Q: An arginine on a helix stands out at this site on a HicA-family addiction module toxin from Cyanophyceae.

The target is: MPKLPRISGSEAVKALGRMGFYLDRQTGSHAVLKKPLVNESEEPCGEVVCVVPLHRELKTGTLAGVLKQAQVNPEEFISNL

The starting antibody Fv is: VH: QVQLQESGPGLVKPSETLSLTCTVSGFSIKGYFWHWVRQAPGKGLEWLGVIYGRVIRKYNTPFTSRLTISVDTSKNQFSLKLSSVTAADTAVYYCARSRSIYSIHWGQGTLVTVSS VL: EIVLTQSPDFQSVTPKEKVTITCRASQSMLSDLHWYQQKPDQSPKLLIKHDKELASGIPSRFSGSGSGTDFTLTINSLEAEDAATYYCQQLSSRTVTFGQGTKLEIK

How do they meet?

A: Every structure and outcome here is computed, and none is measured. Numbering runs sequentially along each chain. That arginine, target Arg18, touches heavy-chain Tyr102 and light-chain Asp32 and His50. The antibody also covers target Tyr22, Leu23 and Pro36, and an acidic loop around target Glu42. Each candidate is compared with the template, the best design so far.

Q: What does heavy-chain p.Lys30Thr/p.Phe33Ile/p.Tyr52Phe do?

A: It is predicted to weaken binding. In the template, heavy-chain Lys30 forms a salt bridge with target Glu43, while the two aromatic rings share target Pro36. The candidate cannot be placed reliably, so the cause is unresolved.

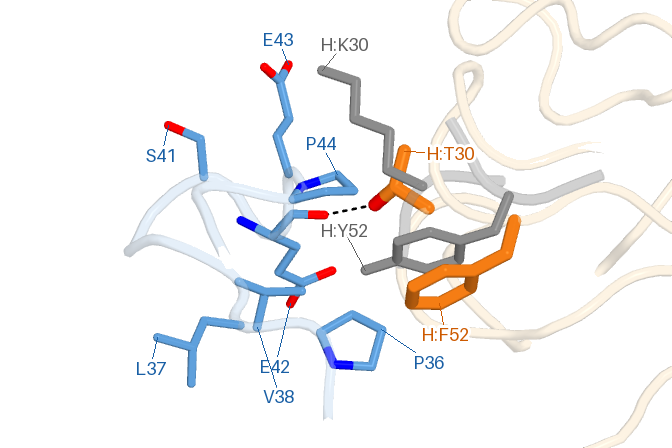
Heavy-chain p.Lys30Thr/p.Tyr52Phe near target Pro36 and Glu43, with old side chains gray, new ones orange and target residues blue. In every panel, a dashed line is a polar contact in that particular model; only those that persist from model to model count as bonds in the text.

Q: And heavy-chain p.Gly31Arg/p.Ile56Val with light-chain p.Arg94Lys?

A: Predicted binding is essentially unchanged. Light-chain Lys94 still lies against target Tyr22 but loses the salt bridge to target Asp24, suggesting that bridge is dispensable. Neither heavy-chain mutation adds a firm contact.

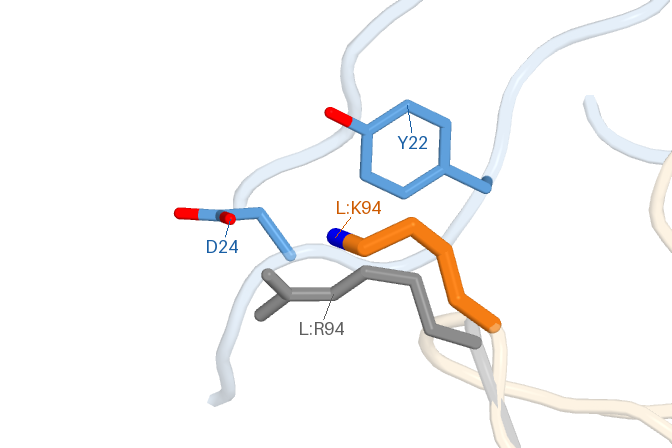
Light-chain p.Arg94Lys beside target Tyr22 and Asp24.

Q: What about heavy-chain p.Ser100Asn with light-chain p.Asp32Glu/p.Asp51Gly?

A: A large predicted loss, with no dependable pose. Heavy-chain Ser100 normally sits against target Gly20, and both light-chain aspartates pair with target Lys14. Crowding and disrupted salt bridges could both contribute.

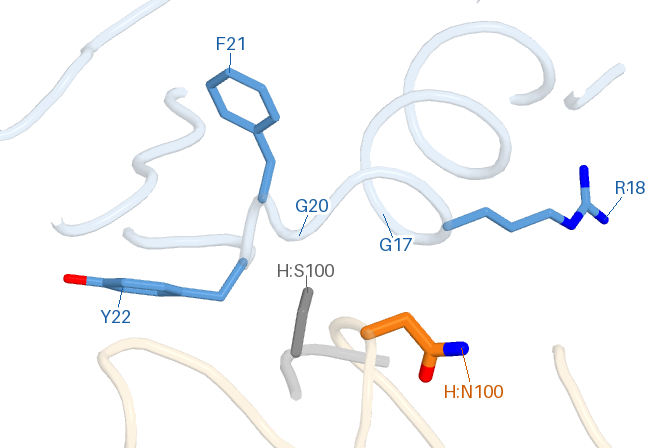
Heavy-chain p.Ser100Asn beside target Gly20 and Phe21.

Q: How does heavy-chain p.Arg99Lys/p.Ile101Glu with light-chain p.Asp51Asn fare?

A: The predicted effect is neutral. Heavy-chain Glu101 gives up isoleucine's packing against target Gly17, and light-chain Asn51 loses the bridge to target Lys14. The contacts don't explain why this costs so little.

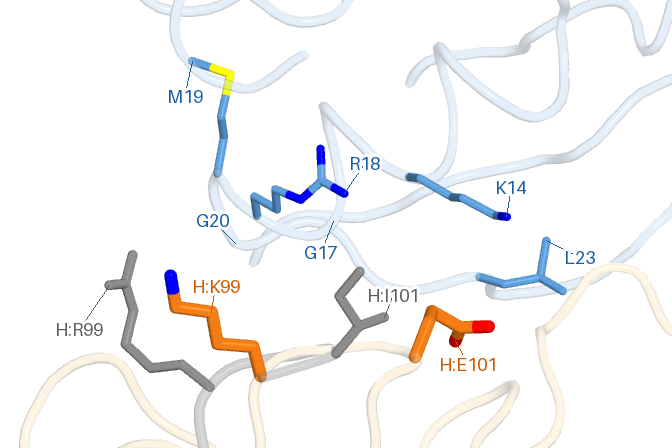
Heavy-chain p.Arg99Lys/p.Ile101Glu near target Gly17, Gly20 and Leu23.

Q: And heavy-chain p.Ile56Val/p.Ile101Arg/p.Tyr102Lys?

A: Predicted binding is sharply reduced. Positive charges replace the side chains resting on target Gly17 and Arg18. Repulsion from this basic helix is plausible, though the pose is uncertain.

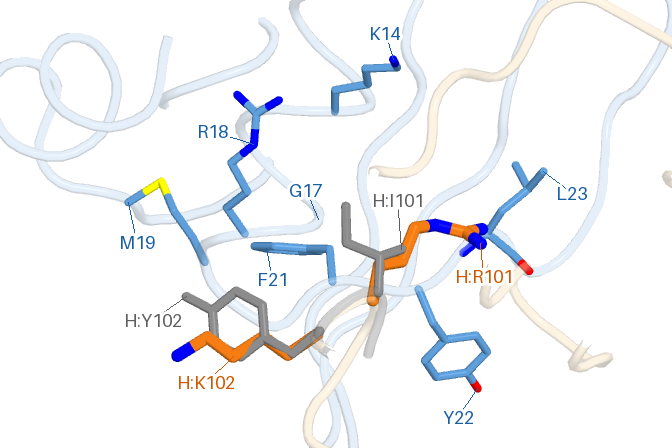
Heavy-chain p.Ile101Arg/p.Tyr102Lys, overlaid on the template's pose, near target Lys14 and Arg18.

Q: What comes of heavy-chain p.Ile56Leu/p.Tyr102Leu with light-chain p.Ser31Arg?

A: The predicted effect is negative, and no reliable pose emerges. Leucine removes the ring lying against target Arg18, while arginine may bring a like charge near target Lys14. Either could matter.

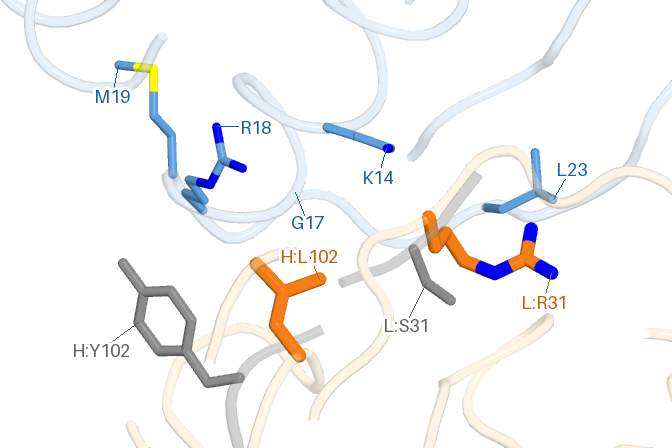
Heavy-chain p.Tyr102Leu and light-chain p.Ser31Arg near target Arg18 and Lys14.

Q: And heavy-chain p.Tyr102Trp with light-chain p.Ser93Arg?

A: Predicted binding stays about level. Tryptophan, like tyrosine, rests on target Arg18 and hydrogen-bonds to its backbone. Light-chain Arg93 bonds to target Leu23 backbone to backbone, which needs no particular side chain.

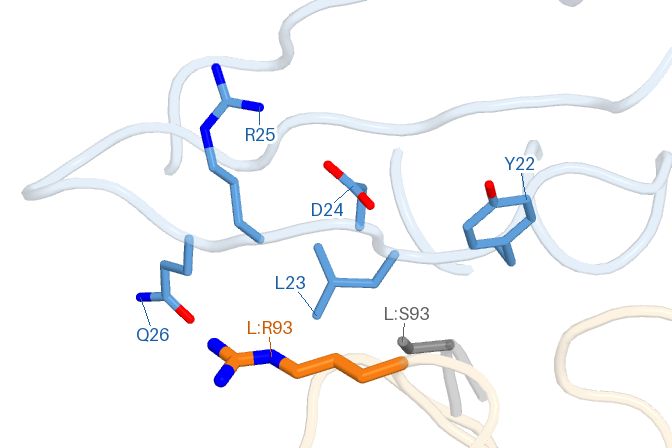
Light-chain p.Ser93Arg beside target Leu23 and Asp24.

Q: What about heavy-chain p.Tyr52Phe/p.Ser100Gly with light-chain p.Ser31Ala?

A: Little change is predicted. Heavy-chain Phe52 keeps its contact with target Pro36. Glycine loses serine's hydrogen bond to target Phe21, but neighbouring heavy-chain Ile101 gains a backbone bond to target Gly17, perhaps compensating.

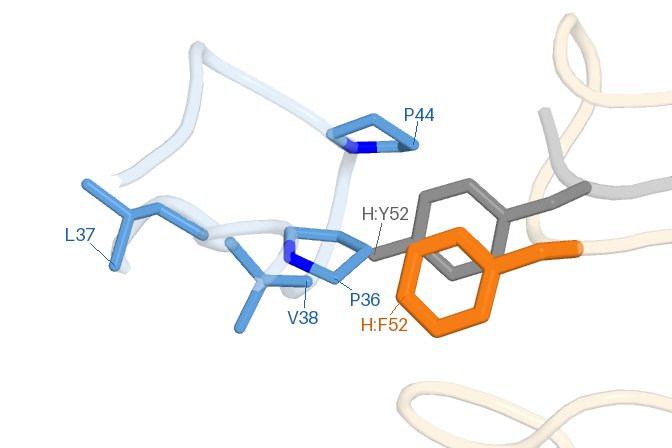
Heavy-chain p.Tyr52Phe near target Pro36 and Pro44.

Q: How does heavy-chain p.Ser100Gly/p.Ile101Met with light-chain p.Arg94Phe fare?

A: It is predicted to strengthen binding and becomes the template. Where isoleucine packs only against target Gly17, heavy-chain Met101 also reaches target Tyr22 and Leu23 and makes a backbone hydrogen bond to that glycine. Light-chain Phe94 stays on target Tyr22 without the old salt bridge. Fuller hydrophobic coverage probably helps, though no mutation is isolated.

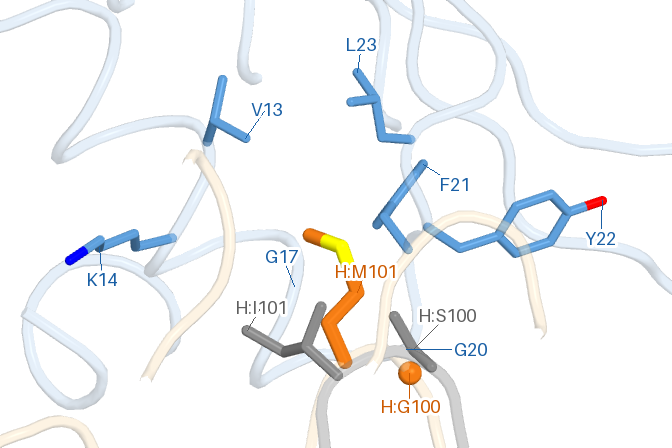
Heavy-chain p.Ser100Gly/p.Ile101Met beside target Gly17, Tyr22 and Leu23.

Q: And heavy-chain p.Gly100Asp/p.Tyr102Asp with light-chain p.Asp32Tyr?

A: This is predicted to destabilize the complex severely, leaving its geometry uncertain. Tyrosine cannot reproduce light-chain Asp32's salt bridges to target Lys14 and Arg18, and heavy-chain Asp100 may crowd the target backbone. Their shares cannot be separated from the other mutation's.

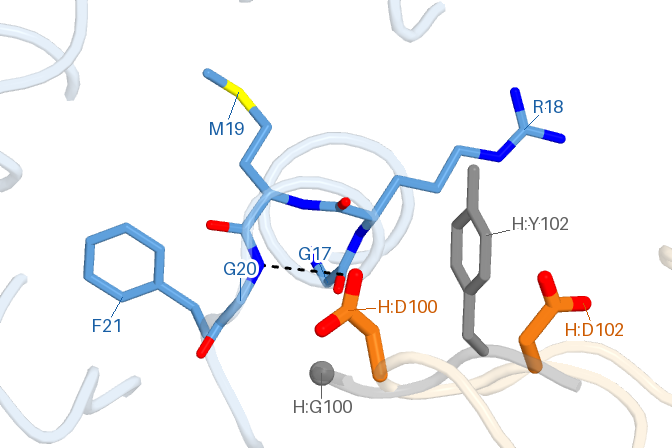
Heavy-chain p.Gly100Asp/p.Tyr102Asp near target Arg18 and Gly20.

Q: What does heavy-chain p.Lys30Ser/p.Tyr52Leu/p.Gly53Ser do?

A: Predicted binding is about the same. Heavy-chain Ser30 loses lysine's bridge to target Glu40, leucine still covers target Pro36, and heavy-chain Ser53 picks up target Pro44. Heavy-chain position 52 apparently needn't be aromatic.

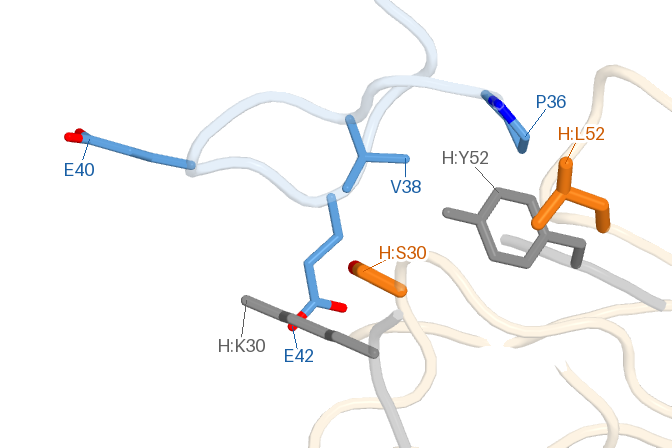
Heavy-chain p.Lys30Ser/p.Tyr52Leu near target Pro36, Glu40 and Glu42.

Q: And heavy-chain p.Lys30Ser with light-chain p.Asp51Gln?

A: A predicted gain, and both mutations carry forward. Serine trades the bridge to target Glu40 for a hydrogen bond to target Glu42, a natural pairing of hydroxyl and carboxylate. Light-chain positions 51 and 32 both lose bridges to target Lys14, so the contacts explain this only partly.

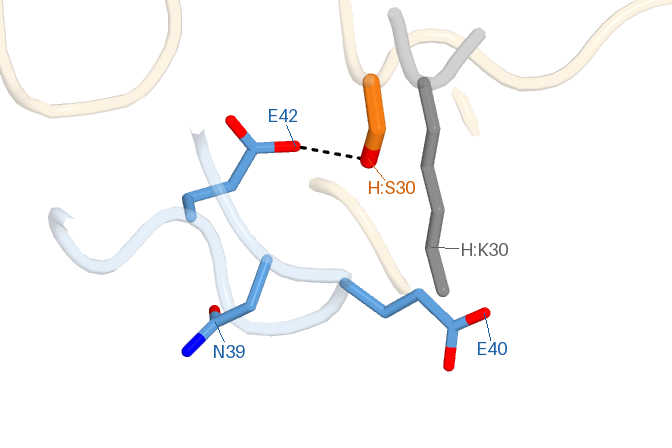
Heavy-chain p.Lys30Ser beside target Glu40 and Glu42.

Q: What about heavy-chain p.Ser30Gln with light-chain p.Met29Ile/p.Leu30Val?

A: The predicted effect is strongly negative, with no trustworthy pose. Light-chain Leu30 normally nestles among target Ser10, Leu23 and Leu54, where valine may fall short. Glutamine could also disturb the bond to target Glu42.

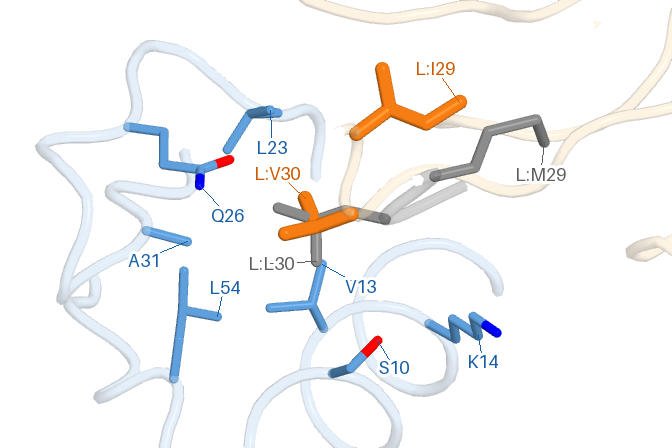
Light-chain p.Met29Ile/p.Leu30Val near target Ser10, Leu23 and Leu54.

Q: How does heavy-chain p.Arg99Gln/p.Tyr102Trp fare?

A: Predicted binding is reduced. In this template, heavy-chain Arg99 leans on target Gly20 despite the like charge of nearby target Lys35; glutamine makes no lasting contact. Since tryptophan still engages target Arg18, that lost packing is the likelier cause.

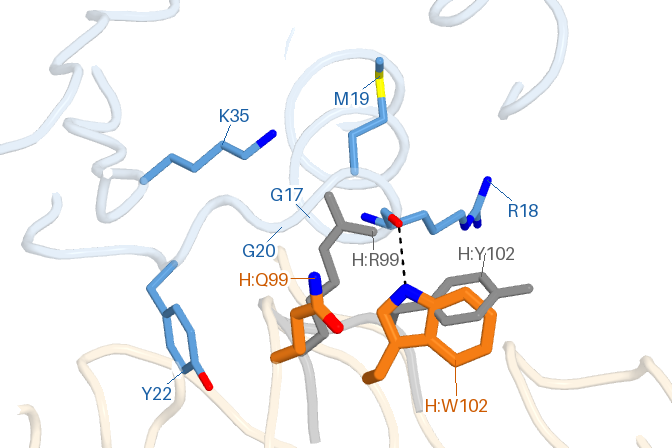
Heavy-chain p.Arg99Gln/p.Tyr102Trp near target Arg18, Gly20 and Lys35.

Q: And heavy-chain p.Arg54Asn/p.Arg99Lys/p.Tyr102Asp?

A: Predicted binding is improved, making this the template. Heavy-chain Lys99 packs against target Met19 as well as Gly20. Aspartate keeps tyrosine's contact with target Arg18 and may complement its charge, although no salt bridge appears. Heavy-chain Asn54 loses only glancing contacts. The credit belongs to the set.

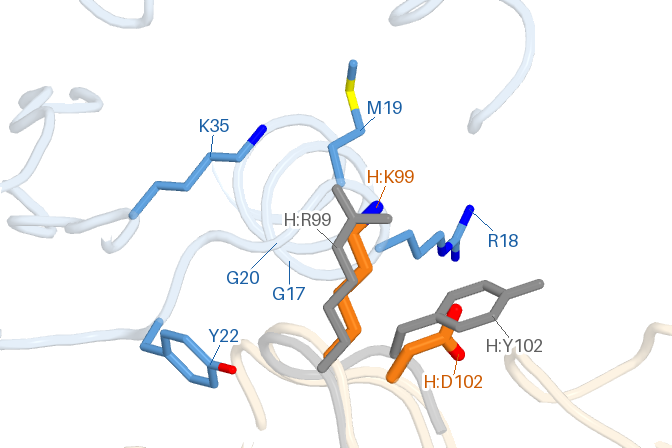
Heavy-chain p.Arg99Lys/p.Tyr102Asp near target Arg18, Met19 and Gly20.

Q: What comes of heavy-chain p.Gly31Arg/p.Tyr52Leu/p.Gly53Ser?

A: No clear change is predicted. Arginine adds packing against target Val38 and a salt bridge to target Glu42, while serine takes over tyrosine's contact with target Pro44. Why the additions bring no benefit is unclear.

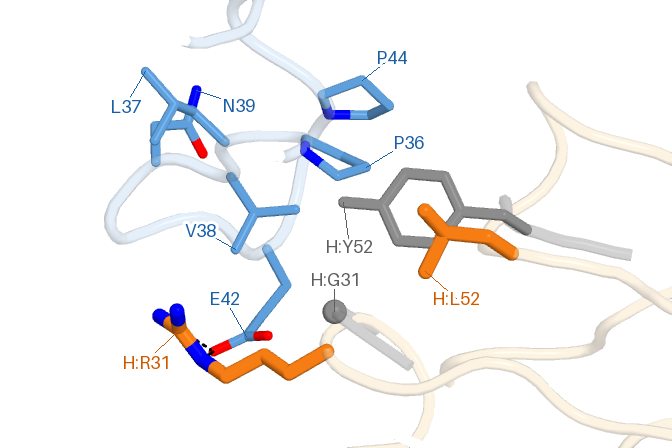
Heavy-chain p.Gly31Arg/p.Tyr52Leu near target Pro36, Val38 and Glu42.

Q: And heavy-chain p.Gly100Thr/p.Asp102Trp with light-chain p.Leu30Trp?

A: It is predicted to weaken binding greatly, and its placement is unreliable. All three residues grow. Threonine may crowd target Gly20, and light-chain Trp30 may overfill leucine's place beside target Leu23 and Leu54.

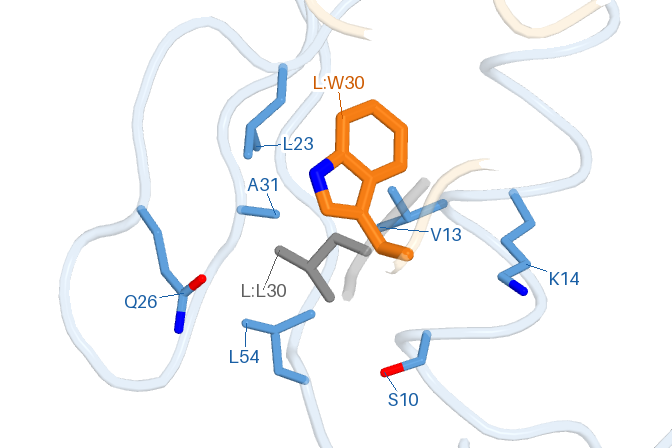
Light-chain p.Leu30Trp near target Ser10, Leu23 and Leu54.

Q: What about heavy-chain p.Met101Val with light-chain p.Leu30Asp/p.His50Glu?

A: A steep predicted loss, again without a settled pose. Aspartate would put a charge against target Leu23 and Leu54, valine lacks methionine's reach, and glutamate replaces the ring touching target Arg18. Lost hydrophobic packing is a plausible explanation.

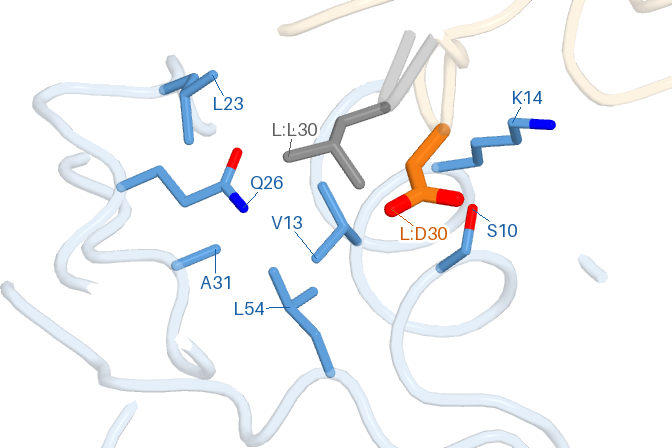
Light-chain p.Leu30Asp, overlaid on the template's pose, near target Leu23 and Leu54.

Q: Which design comes out best overall?

A: The one carrying heavy-chain p.Lys30Ser/p.Arg54Asn/p.Arg99Lys/p.Ser100Gly/p.Ile101Met/p.Tyr102Asp and light-chain p.Asp51Gln/p.Arg94Phe. Its predicted binding is greatly improved over the start, and its interface is modelled confidently.

Its sequence is: VH: QVQLQESGPGLVKPSETLSLTCTVSGFSISGYFWHWVRQAPGKGLEWLGVIYGNVIRKYNTPFTSRLTISVDTSKNQFSLKLSSVTAADTAVYYCARSKGMDSIHWGQGTLVTVSS VL: EIVLTQSPDFQSVTPKEKVTITCRASQSMLSDLHWYQQKPDQSPKLLIKHQKELASGIPSRFSGSGSGTDFTLTINSLEAEDAATYYCQQLSSFTVTFGQGTKLEIK

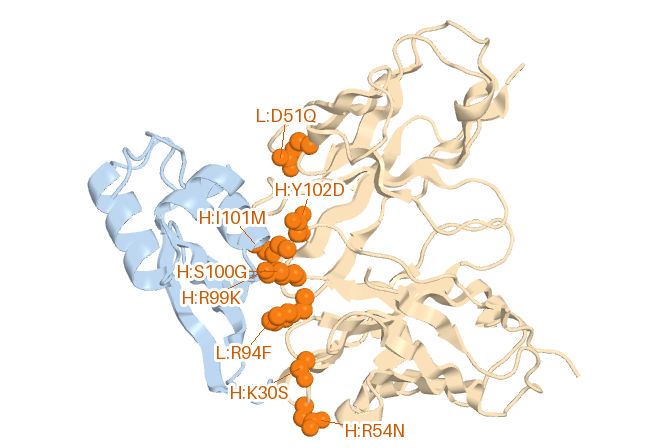
The whole final complex, with the target pale blue, the binder pale orange and side chains that differ from the start as orange spheres.

Q: What does this target want from a binder?

A: The predictions favor hydrophobic coverage of target Tyr22 and Leu23, supplied by heavy-chain Phe33 and Met101 and light-chain Leu30 and Phe94. Hydrogen bonds to the target backbone come from heavy-chain position 101 and light-chain position 93. Beside target Gly20, they favor heavy-chain Lys99 followed by a tiny residue, glycine or serine.

Around target Arg18, the preferred arrangement is acidic light-chain Asp32, light-chain His50 and heavy-chain Asp102, where an aromatic ring also serves. Heavy-chain Ser28 and Ser30 offer small polar partners to target Glu42, while heavy-chain position 52 accepts tyrosine, phenylalanine or leucine against target Pro36.

The predictions argue against enlarging heavy-chain position 100 beyond serine, replacing light-chain Leu30 or Asp32, or placing positive charges at heavy-chain positions 101 and 102. Each warning is an inference from mutations made in combination.